Shaping a nanobody against the toxin ParE1/3/4

A surface that mixes greasy and charged side chains poses a double problem. A binder gains by shielding hydrocarbon from water, but pays for any polar group it buries without a partner. The site considered here, on the bacterial toxin ParE1/3/4, was such a surface, built from helices, a short strand and an adjoining loop.

Target sequence: MSVRGKRVVLRREAVRSIDDAVDHYLQEAGAAVALKFVAALEEAWRHLRDFPSTGALRYGAELTIPGLRFWPLNKFPYLVFYIEREDEVDVLLVLHGSRDIPASLQADA

Starting nanobody (VHH) sequence: DVQLQASGGGSVQAGGSLRLSCVASQNISSFYLLGWYRQVPGSQRERVALILLGAVDYAGSVEGRFTISRDNAKNSIYLQMNNLKPEDSAVYYCRARGVGDYWGQGTQVTVSS

Co-folded model of the target and the binder:
């Protein structure tokens, strides 16, 4: 039997940030674009489930968050911030790349 | 247009179990978020358990005691509630969100000490 990838688990703040992003696209661009954003999230979950070590480590040392990685969404300016755990991928936030990333991560911690 | 019908609430003594069900009028695979929320009178509706694109999230107060699940063949979302406590008493609402954002009518859960 092939071992399935790690399960993706969302912090409350990550769920909120996803809802906000979907609402944003529904308001600004309509349902078709919002659904493409959701598809990009699904693609990101599939990738991170199987390959959690492929995300970039840019902010971990600066914010004293060991193991913090991010993964960019395909064709959307959003980044998935997560930590790989022993049994799971722990998603902390999904943020627009133009946000002040250090401030956003510390405010939600 | 999507209709959600919540059921399975009732009265139970502390330590007991209940299983909530929510039946959708359409295929639930089209929704990116499925979940359960609860509300006591005078308070905001609060998140209990969510499935978001296969990722599962629980409120801290219910983690380890409650389990959310889905059955796509039956267009149903479930909440298994074990080791119930009086503070779990509330009206429970199911939610399905995709293009639209739909809520069930609620089902009352009452846990007596």
């Amino acid at each position: 039997m092939s071992v399935r990838g790690k399960r993706v688990v969302l912090r409350r703040e990550a769920v909120r940030s996803i809802d906000d992003a979907v609402d944003h696209y529904l308001q600004e661009a309509g349902a078709a674009v919002a659904l493409k954003f959701v598809a990009a999230l699904e693609e990101a979950w599939r990738h991170l489930r199987d390959f959690p070590s492929t995300g970039a480590l840019r902010y971990g040392a600066e914010l004293t968050i060991p193991g913090l990685r991010f993964w960019p969404l395909n064709k959307f300016p959003y980044l998935v911030f997560y930590i790989e755990r022993e049994d799971e991928v722990d998603v902390l936030l999904v943020l627009h790349g133009s946000r002040d990333i250090p401030a956003s991560l510390q405010a939600d911690a | 247009d999507v209709q959600l019908q919540a059921s399975g609430g009732g009265s139970v003594q502390a330590g007991g179990s209940l299983r909530l069900s929510c039946v959708a009028s359409q295929n639930i695979s089209s929704f990116y978020l499925l979940g359960w929320y609860r509300q006591v009178p005078g308070s905001q509706r609060e998140r209990v358990a969510l499935i978001l694109l296969g990722a599962v999230d629980y409120a801290g107060s219910v983690e380890g005691r409650f389990t959310i699940s889905r059955d796509n063949a039956k267009n149903s979302i479930y909440l298994q509630m074990n080791n119930l406590k009086p503070e779990d008493s509330a009206v429970y609402y199911c939610r399905a969100r995709g293009v639209g954002d739909y809520w069930g009518q609620g089902t009352q859960v009452t846990v007596s000490s």

Residues are numbered sequentially along each chain, not by an antibody scheme. Every structure and binding outcome described here was computed rather than measured.

The starting nanobody, which the model could not place reliably on the toxin, was the initial working design. Each variant was built on the working design and replaced it only by scoring higher; otherwise its mutations were dropped. Mutations always refer to the nanobody.

The first variant combined L53G in CDR2 with V99T in CDR3, where neither original residue had a defined contact. It scored below the starting design. Its placement was just as uncertain, so no contacts could explain the difference.

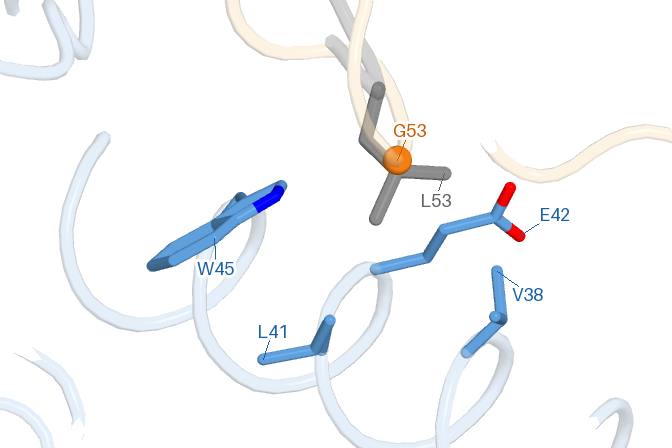
L53G near target V38, L41, E42 and W45, with the old side chain gray, the new one orange and target residues blue, as in all close-ups. In every panel, a dashed line is a polar contact in that particular model; the text follows the consensus of the predictions, so the two can differ.

L33Y in CDR1 was paired with D57S in CDR2, again at positions without known partners. Predicted affinity increased greatly, and this became the working design. The nanobody now had a defined pose, in which S57 lay against target L10 and hydrogen-bonded to its backbone, while Y33 only grazed target V15 and D19. A small neutral hydroxyl plausibly suited the strand better than a carboxylate, which is costly to bury, though the two mutations were not separated here.

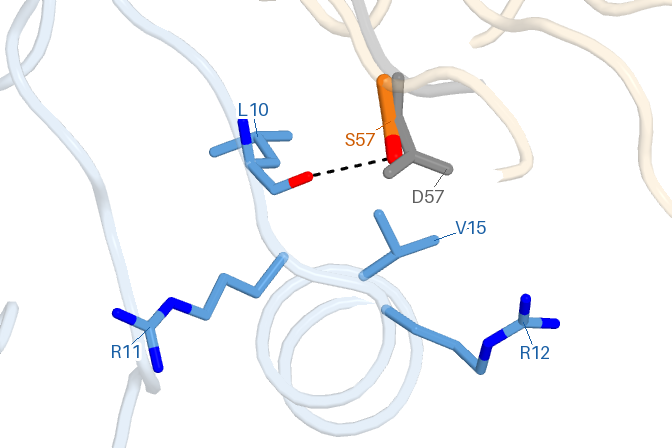
D57S beside target L10, R11, R12 and V15.

Next came Y32H, S57D and R97G. Y32 in CDR1 had rested on target V22 and V38, S57 had bonded to the target strand, and R97 in CDR3 had formed salt bridges with target D19 and D23. By the model, the variant was far less likely to bind. It had no reliable pose, perhaps because hydrophobic cover, a hydrogen bond and charge pairing were all disturbed together.

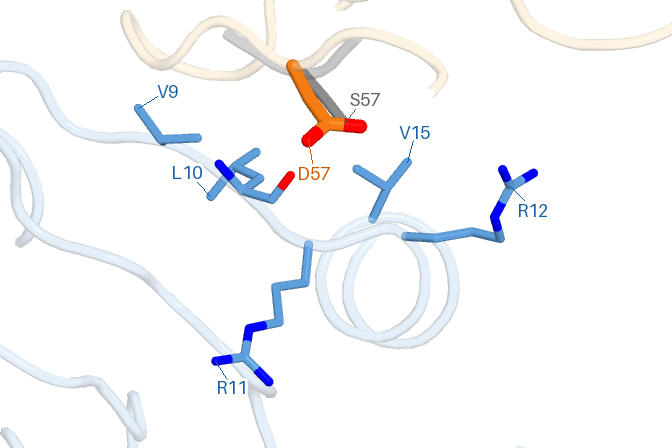
S57D with target V9, L10, R11, R12 and V15, the variant laid onto the earlier design's pose.

A55N and V99T replaced a CDR2 alanine nestled against target V8, L10 and W45 and a valine touching target A31 and L35. The modelled interaction got much weaker. T99 kept the valine's partners, but N55 lost target L10. Nanobody L52 also lost its backbone hydrogen bond to target W45, and V56 its contact with target R7 and backbone bond to V8. A larger, polar residue in a greasy recess may have pushed CDR2 out of place.

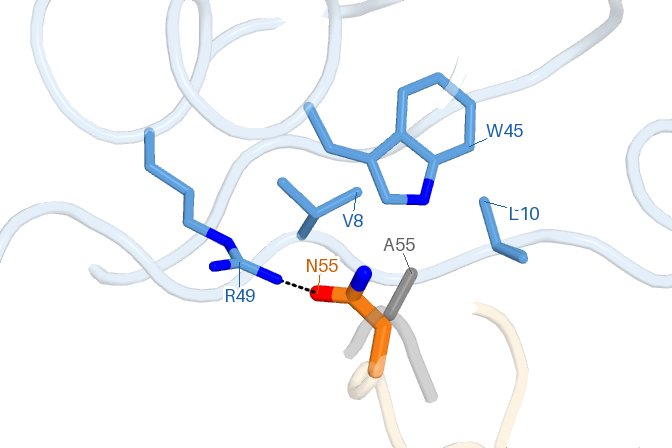
A55N among target V8, L10, W45 and R49.

G54Q, A55Y and Y58D all fell in CDR2. Besides the alanine in its recess, they replaced a glycine that skimmed target V8 and a tyrosine that skimmed target R7. This variant scored below the working design, and its pose shifted. Y55 met target W45, R46 and R49, hydrogen-bonding to the last, D58 formed a salt bridge with target R7, and Q54 brushed target E42. However, position 55 left target V8 and L10, and nanobody L52 lost its hold on target I18 and W45. The new polar contacts apparently did not repay the lost fit.

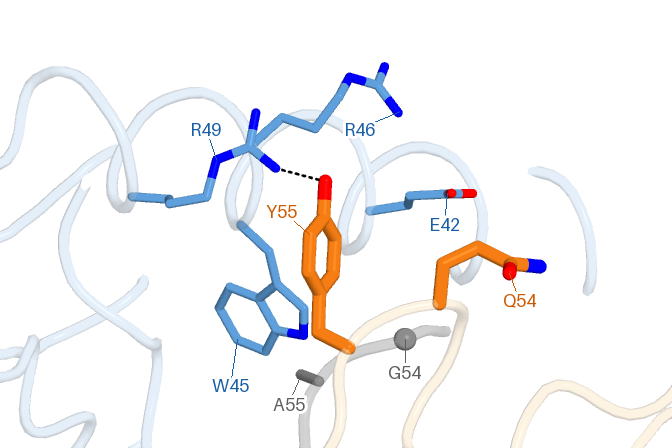
A55Y and G54Q with target E42, W45, R46 and R49, the old binder laid onto the new pose.

Y32R and A55G altered the ring covering target V22 and V38 and the methyl group beside target V8, L10 and W45. The pair was expected to reduce affinity sharply. No dependable pose remained. Putting a charge against valines and emptying a hydrophobic recess could each have contributed.

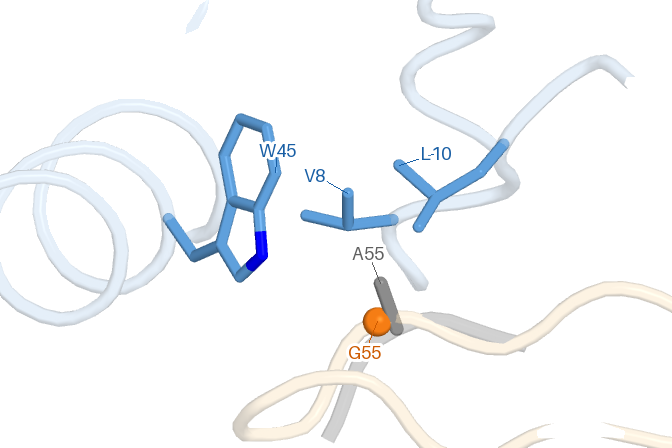
A55G beside target V8, L10 and W45.

L53P, G54L and A55S rewrote a continuous stretch of CDR2. L53 had lain across target V38, L41 and E42, while G54 and A55 sat by target V8. Predicted affinity fell steeply, and the model could no longer settle on a placement. Adding a rigid proline while removing a flexible glycine may have distorted the turn.

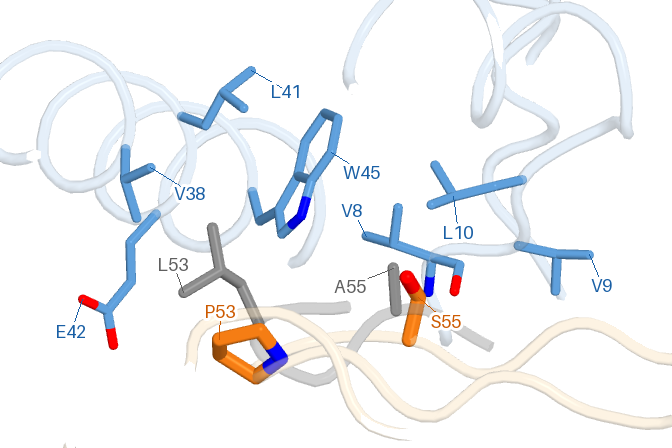
L53P and A55S with target V8, V9, L10, V38, L41, E42 and W45, the variant laid onto the earlier design's pose.

V56T was tested with R97N. V56 in CDR2 had touched target R7 and made backbone-to-backbone hydrogen bonds with target V8 and L10, while R97 had paired with target D19 and D23. The modelled interaction got weaker. T56 kept the backbone bonds but not the R7 contact, and N97 found no lasting partner. Asparagine, shorter and uncharged, probably could not stand in for arginine at the acidic patch.

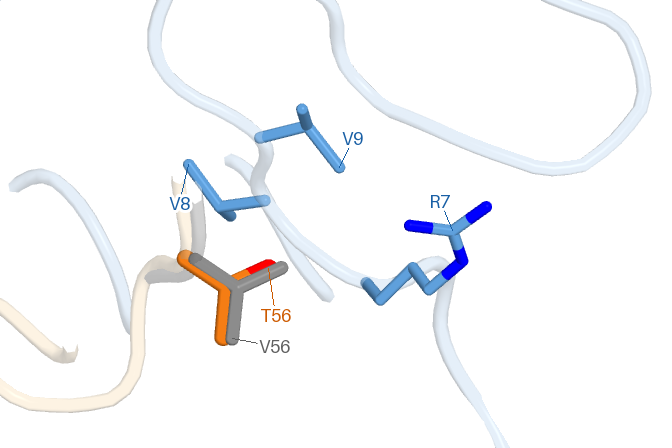
V56T alongside target R7, V8 and V9.

G54K, S57D and R97N changed the glycine near target V8, the serine bonded to target L10 and the arginine facing the target aspartates. The variant scored far below the working design. Like the earlier sequences with D57, it lacked a trustworthy pose, which suggested that aspartate was unwelcome by the strand, although other mutations always accompanied its return.

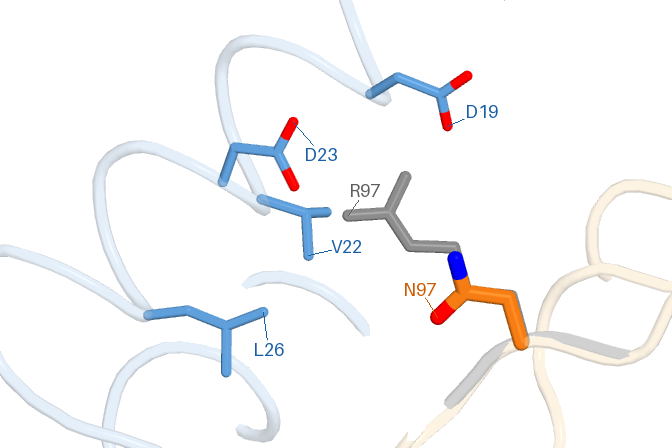
R97N with target D19, V22, D23 and L26, the variant laid onto the earlier design's pose.

Another variant joined R97N to L50Y and A55V in CDR2. L50 had rested on target V15, A55 had occupied its recess, and R97 had held its salt bridges. The model judged binding much less likely and gave no clear pose. Larger side chains at 50 and 55 may have crowded the interface just as the charge pairing was removed.

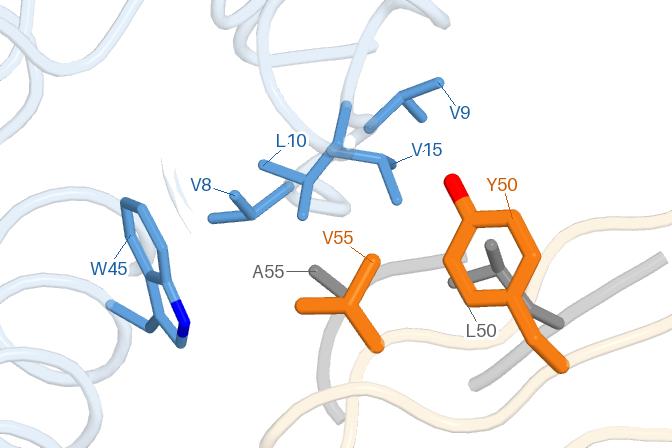
A55V and L50Y near target V8, V9, L10, V15 and W45.

G54V and Y58V replaced residues with only glancing contacts, to target V8 and R7 respectively. Predicted affinity decreased. V54 reached target W45, while V58 had no consistent partner. The contacts did not explain the decline well; glycine may have mattered for the backbone shape it allowed.

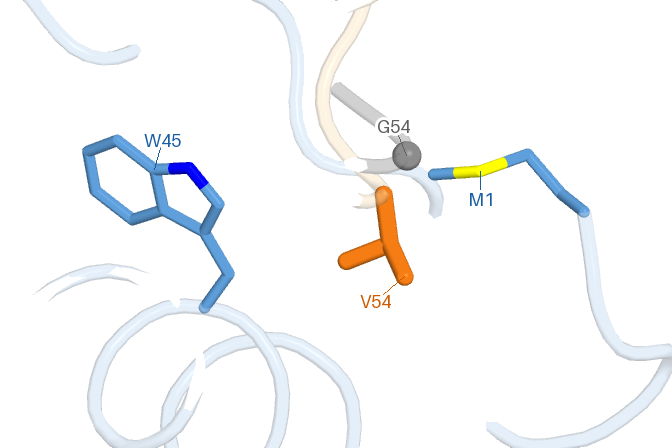
G54V with target M1 and W45.

G54R and V99Y put large side chains in place of the glycine by target V8 and the valine on target A31 and L35. These mutations were expected to reduce affinity. R54 came close to target R49, a likely source of repulsion. Y99 kept L35 but lost A31, suggesting that a ring fitted this patch less well, even though nanobody Y32 gained a contact with target L35.

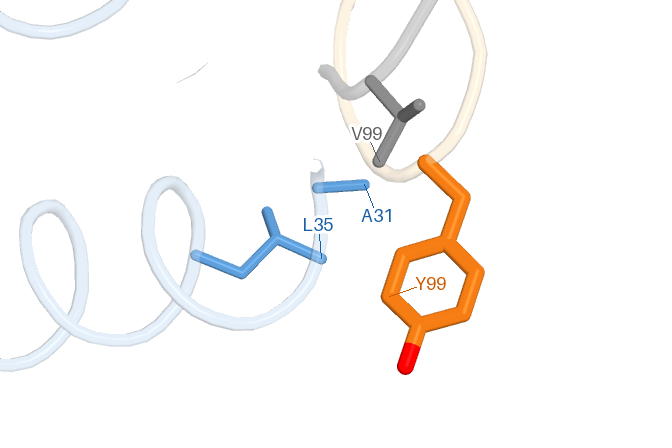
V99Y beside target A31 and L35.

L53K and V99I changed the leucine on target V38, L41 and E42 and the same CDR3 valine. The modelled interaction got stronger, and the variant became the working design. K53 still lay on V38 and E42 but lost L41, and I99 retained A31 and L35. Isoleucine's extra carbon may have filled that patch better, while lysine's long hydrocarbon stem could partly imitate leucine.

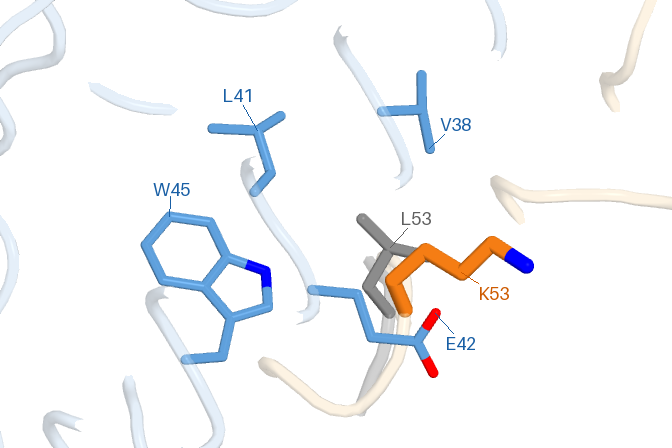
L53K against target V38, L41, E42 and W45.

Y33L and K53L restored two starting residues, alongside the new V56I. Y33 had grazed target V15 and D19, K53 had touched target V38 and E42, and V56 had paired with the target strand and touched R7. This variant scored above the working design and replaced it. L53 regained target L41, I56 kept the backbone bonds without the R7 contact, and L33 touched as lightly as the tyrosine. Elsewhere, nanobody R95 gained a salt bridge with target D19, I99 reached target L26, and framework R47 moved from target V15 to R12.

The gain could not be assigned to one mutation. Still, it showed that Y33 and K53 were dispensable, pointing to D57S and V99I as the likelier sources of the earlier gains.

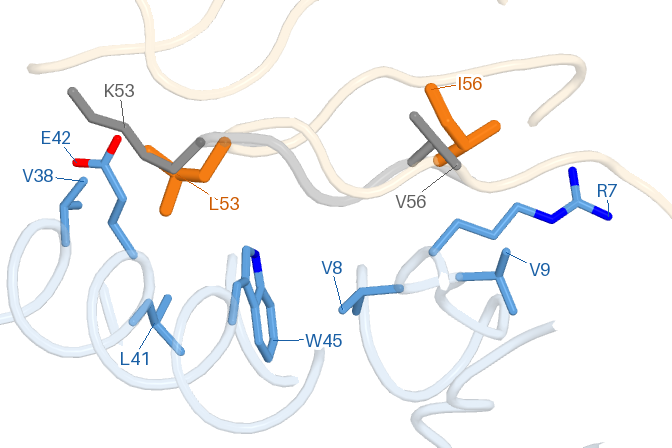
K53L and V56I with target R7, V8, V9, V38, L41, E42 and W45.

L34M, L53S and I99S followed. L34 in CDR1 had no regular target contact, L53 covered target V38, L41 and E42, and I99 covered target L26, A31 and L35. By the model, this variant was less likely to bind. M34 stayed uninvolved, S53 retained only E42, and S99 merely brushed the isoleucine's partners. The serines were probably too small and polar to cover these patches.

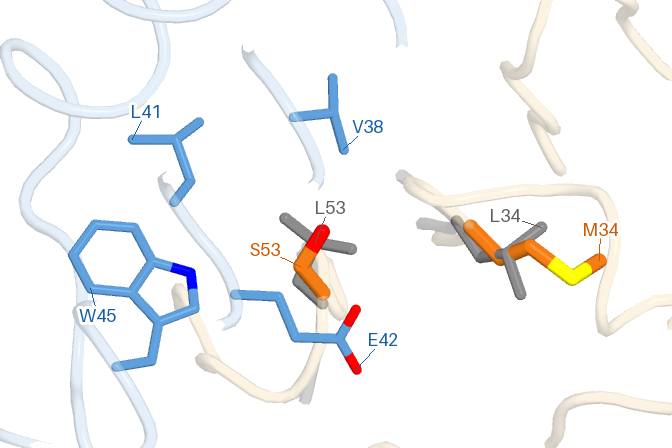
L53S and L34M, with target V38, L41, E42 and W45.

In CDR3, R95Y and I99V replaced the arginine paired with target D19 and the isoleucine on target L26, A31 and L35. Predicted affinity went down. Y95 made no persistent contact, V99 reached only A31, and nanobody R97 slipped off target V22. Both lost charge and shorter hydrophobic reach were plausible causes.

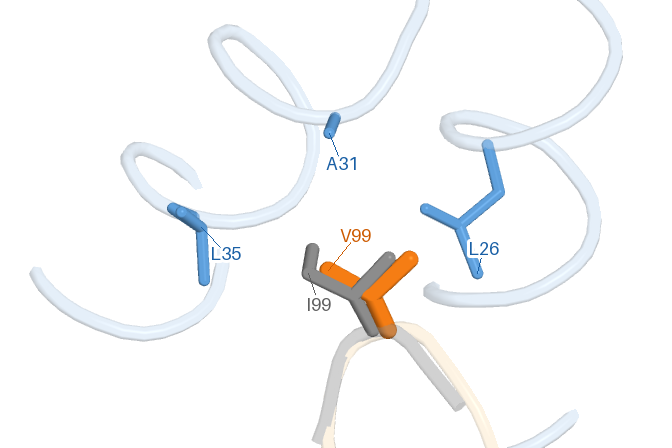
I99V near target L26, A31 and L35.

R95S and R97L removed both CDR3 arginines. Each had formed a salt bridge with target D19, and R97 had also engaged target D23 and V22. The variant scored far below the working design and could not be positioned reliably. With the target aspartates left unpaired, an important anchor had probably gone.

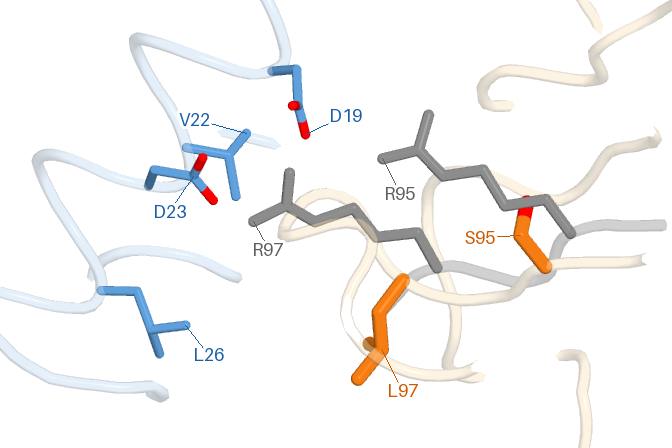
R97L and R95S by target D19, V22, D23 and L26.

L50E and L52M changed two CDR2 leucines. L50 had sat on target V15, and L52 on target L10 and I18, with a backbone hydrogen bond to target W45. The modelled interaction became much weaker. M52 kept those contacts and added V15, but E50 scarcely reached V15, and nanobody R97 lost target V22. A carboxylate facing hydrocarbon was the likelier problem, though the methionine was not tested alone.

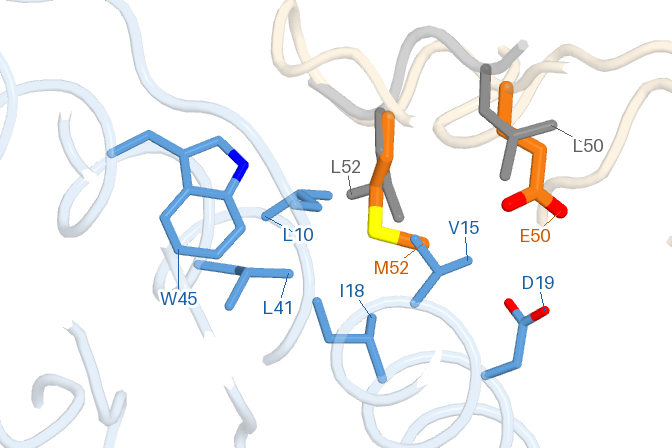
L52M and L50E among target L10, V15, I18, D19, L41 and W45.

The best design overall was the one produced by Y33L, K53L and V56I. It differed from the start only by V56I, D57S and V99I, yet scored far above it and had a confidently predicted interface.

Final sequence: DVQLQASGGGSVQAGGSLRLSCVASQNISSFYLLGWYRQVPGSQRERVALILLGAISYAGSVEGRFTISRDNAKNSIYLQMNNLKPEDSAVYYCRARGIGDYWGQGTQVTVSS

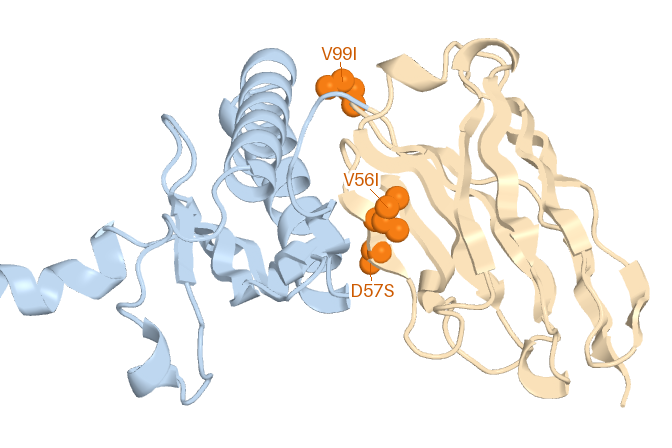
The whole final complex, with the target pale blue, the binder pale orange and side chains that differ from the start as orange spheres.

Because mutations came in groups, the preferences of single positions remained inferences. Along the target strand at V8 and L10, the predictions favored backbone pairing through nanobody position 56, a small neutral hydrogen-bonding residue at 57, and alanine at 55 beside target W45, with glycine before it. On the helices they favored hydrophobic cover: L50 on target V15, L52 on target L10 and I18, L53 on target V38 and L41, Y32 on target V22 and V38, and I99 on target L26, A31 and L35. For target D19 and D23, they favored arginines at nanobody positions 95 and 97.

The predictions disfavored acids at nanobody positions 50 and 57, every replacement tried at 54 and 55, small polar residues at 53 and 99, and loss of the CDR3 arginines. The preferred binder paired with the strand, covered the greasy patches with side chains of fitting size, and met the aspartates with positive charge.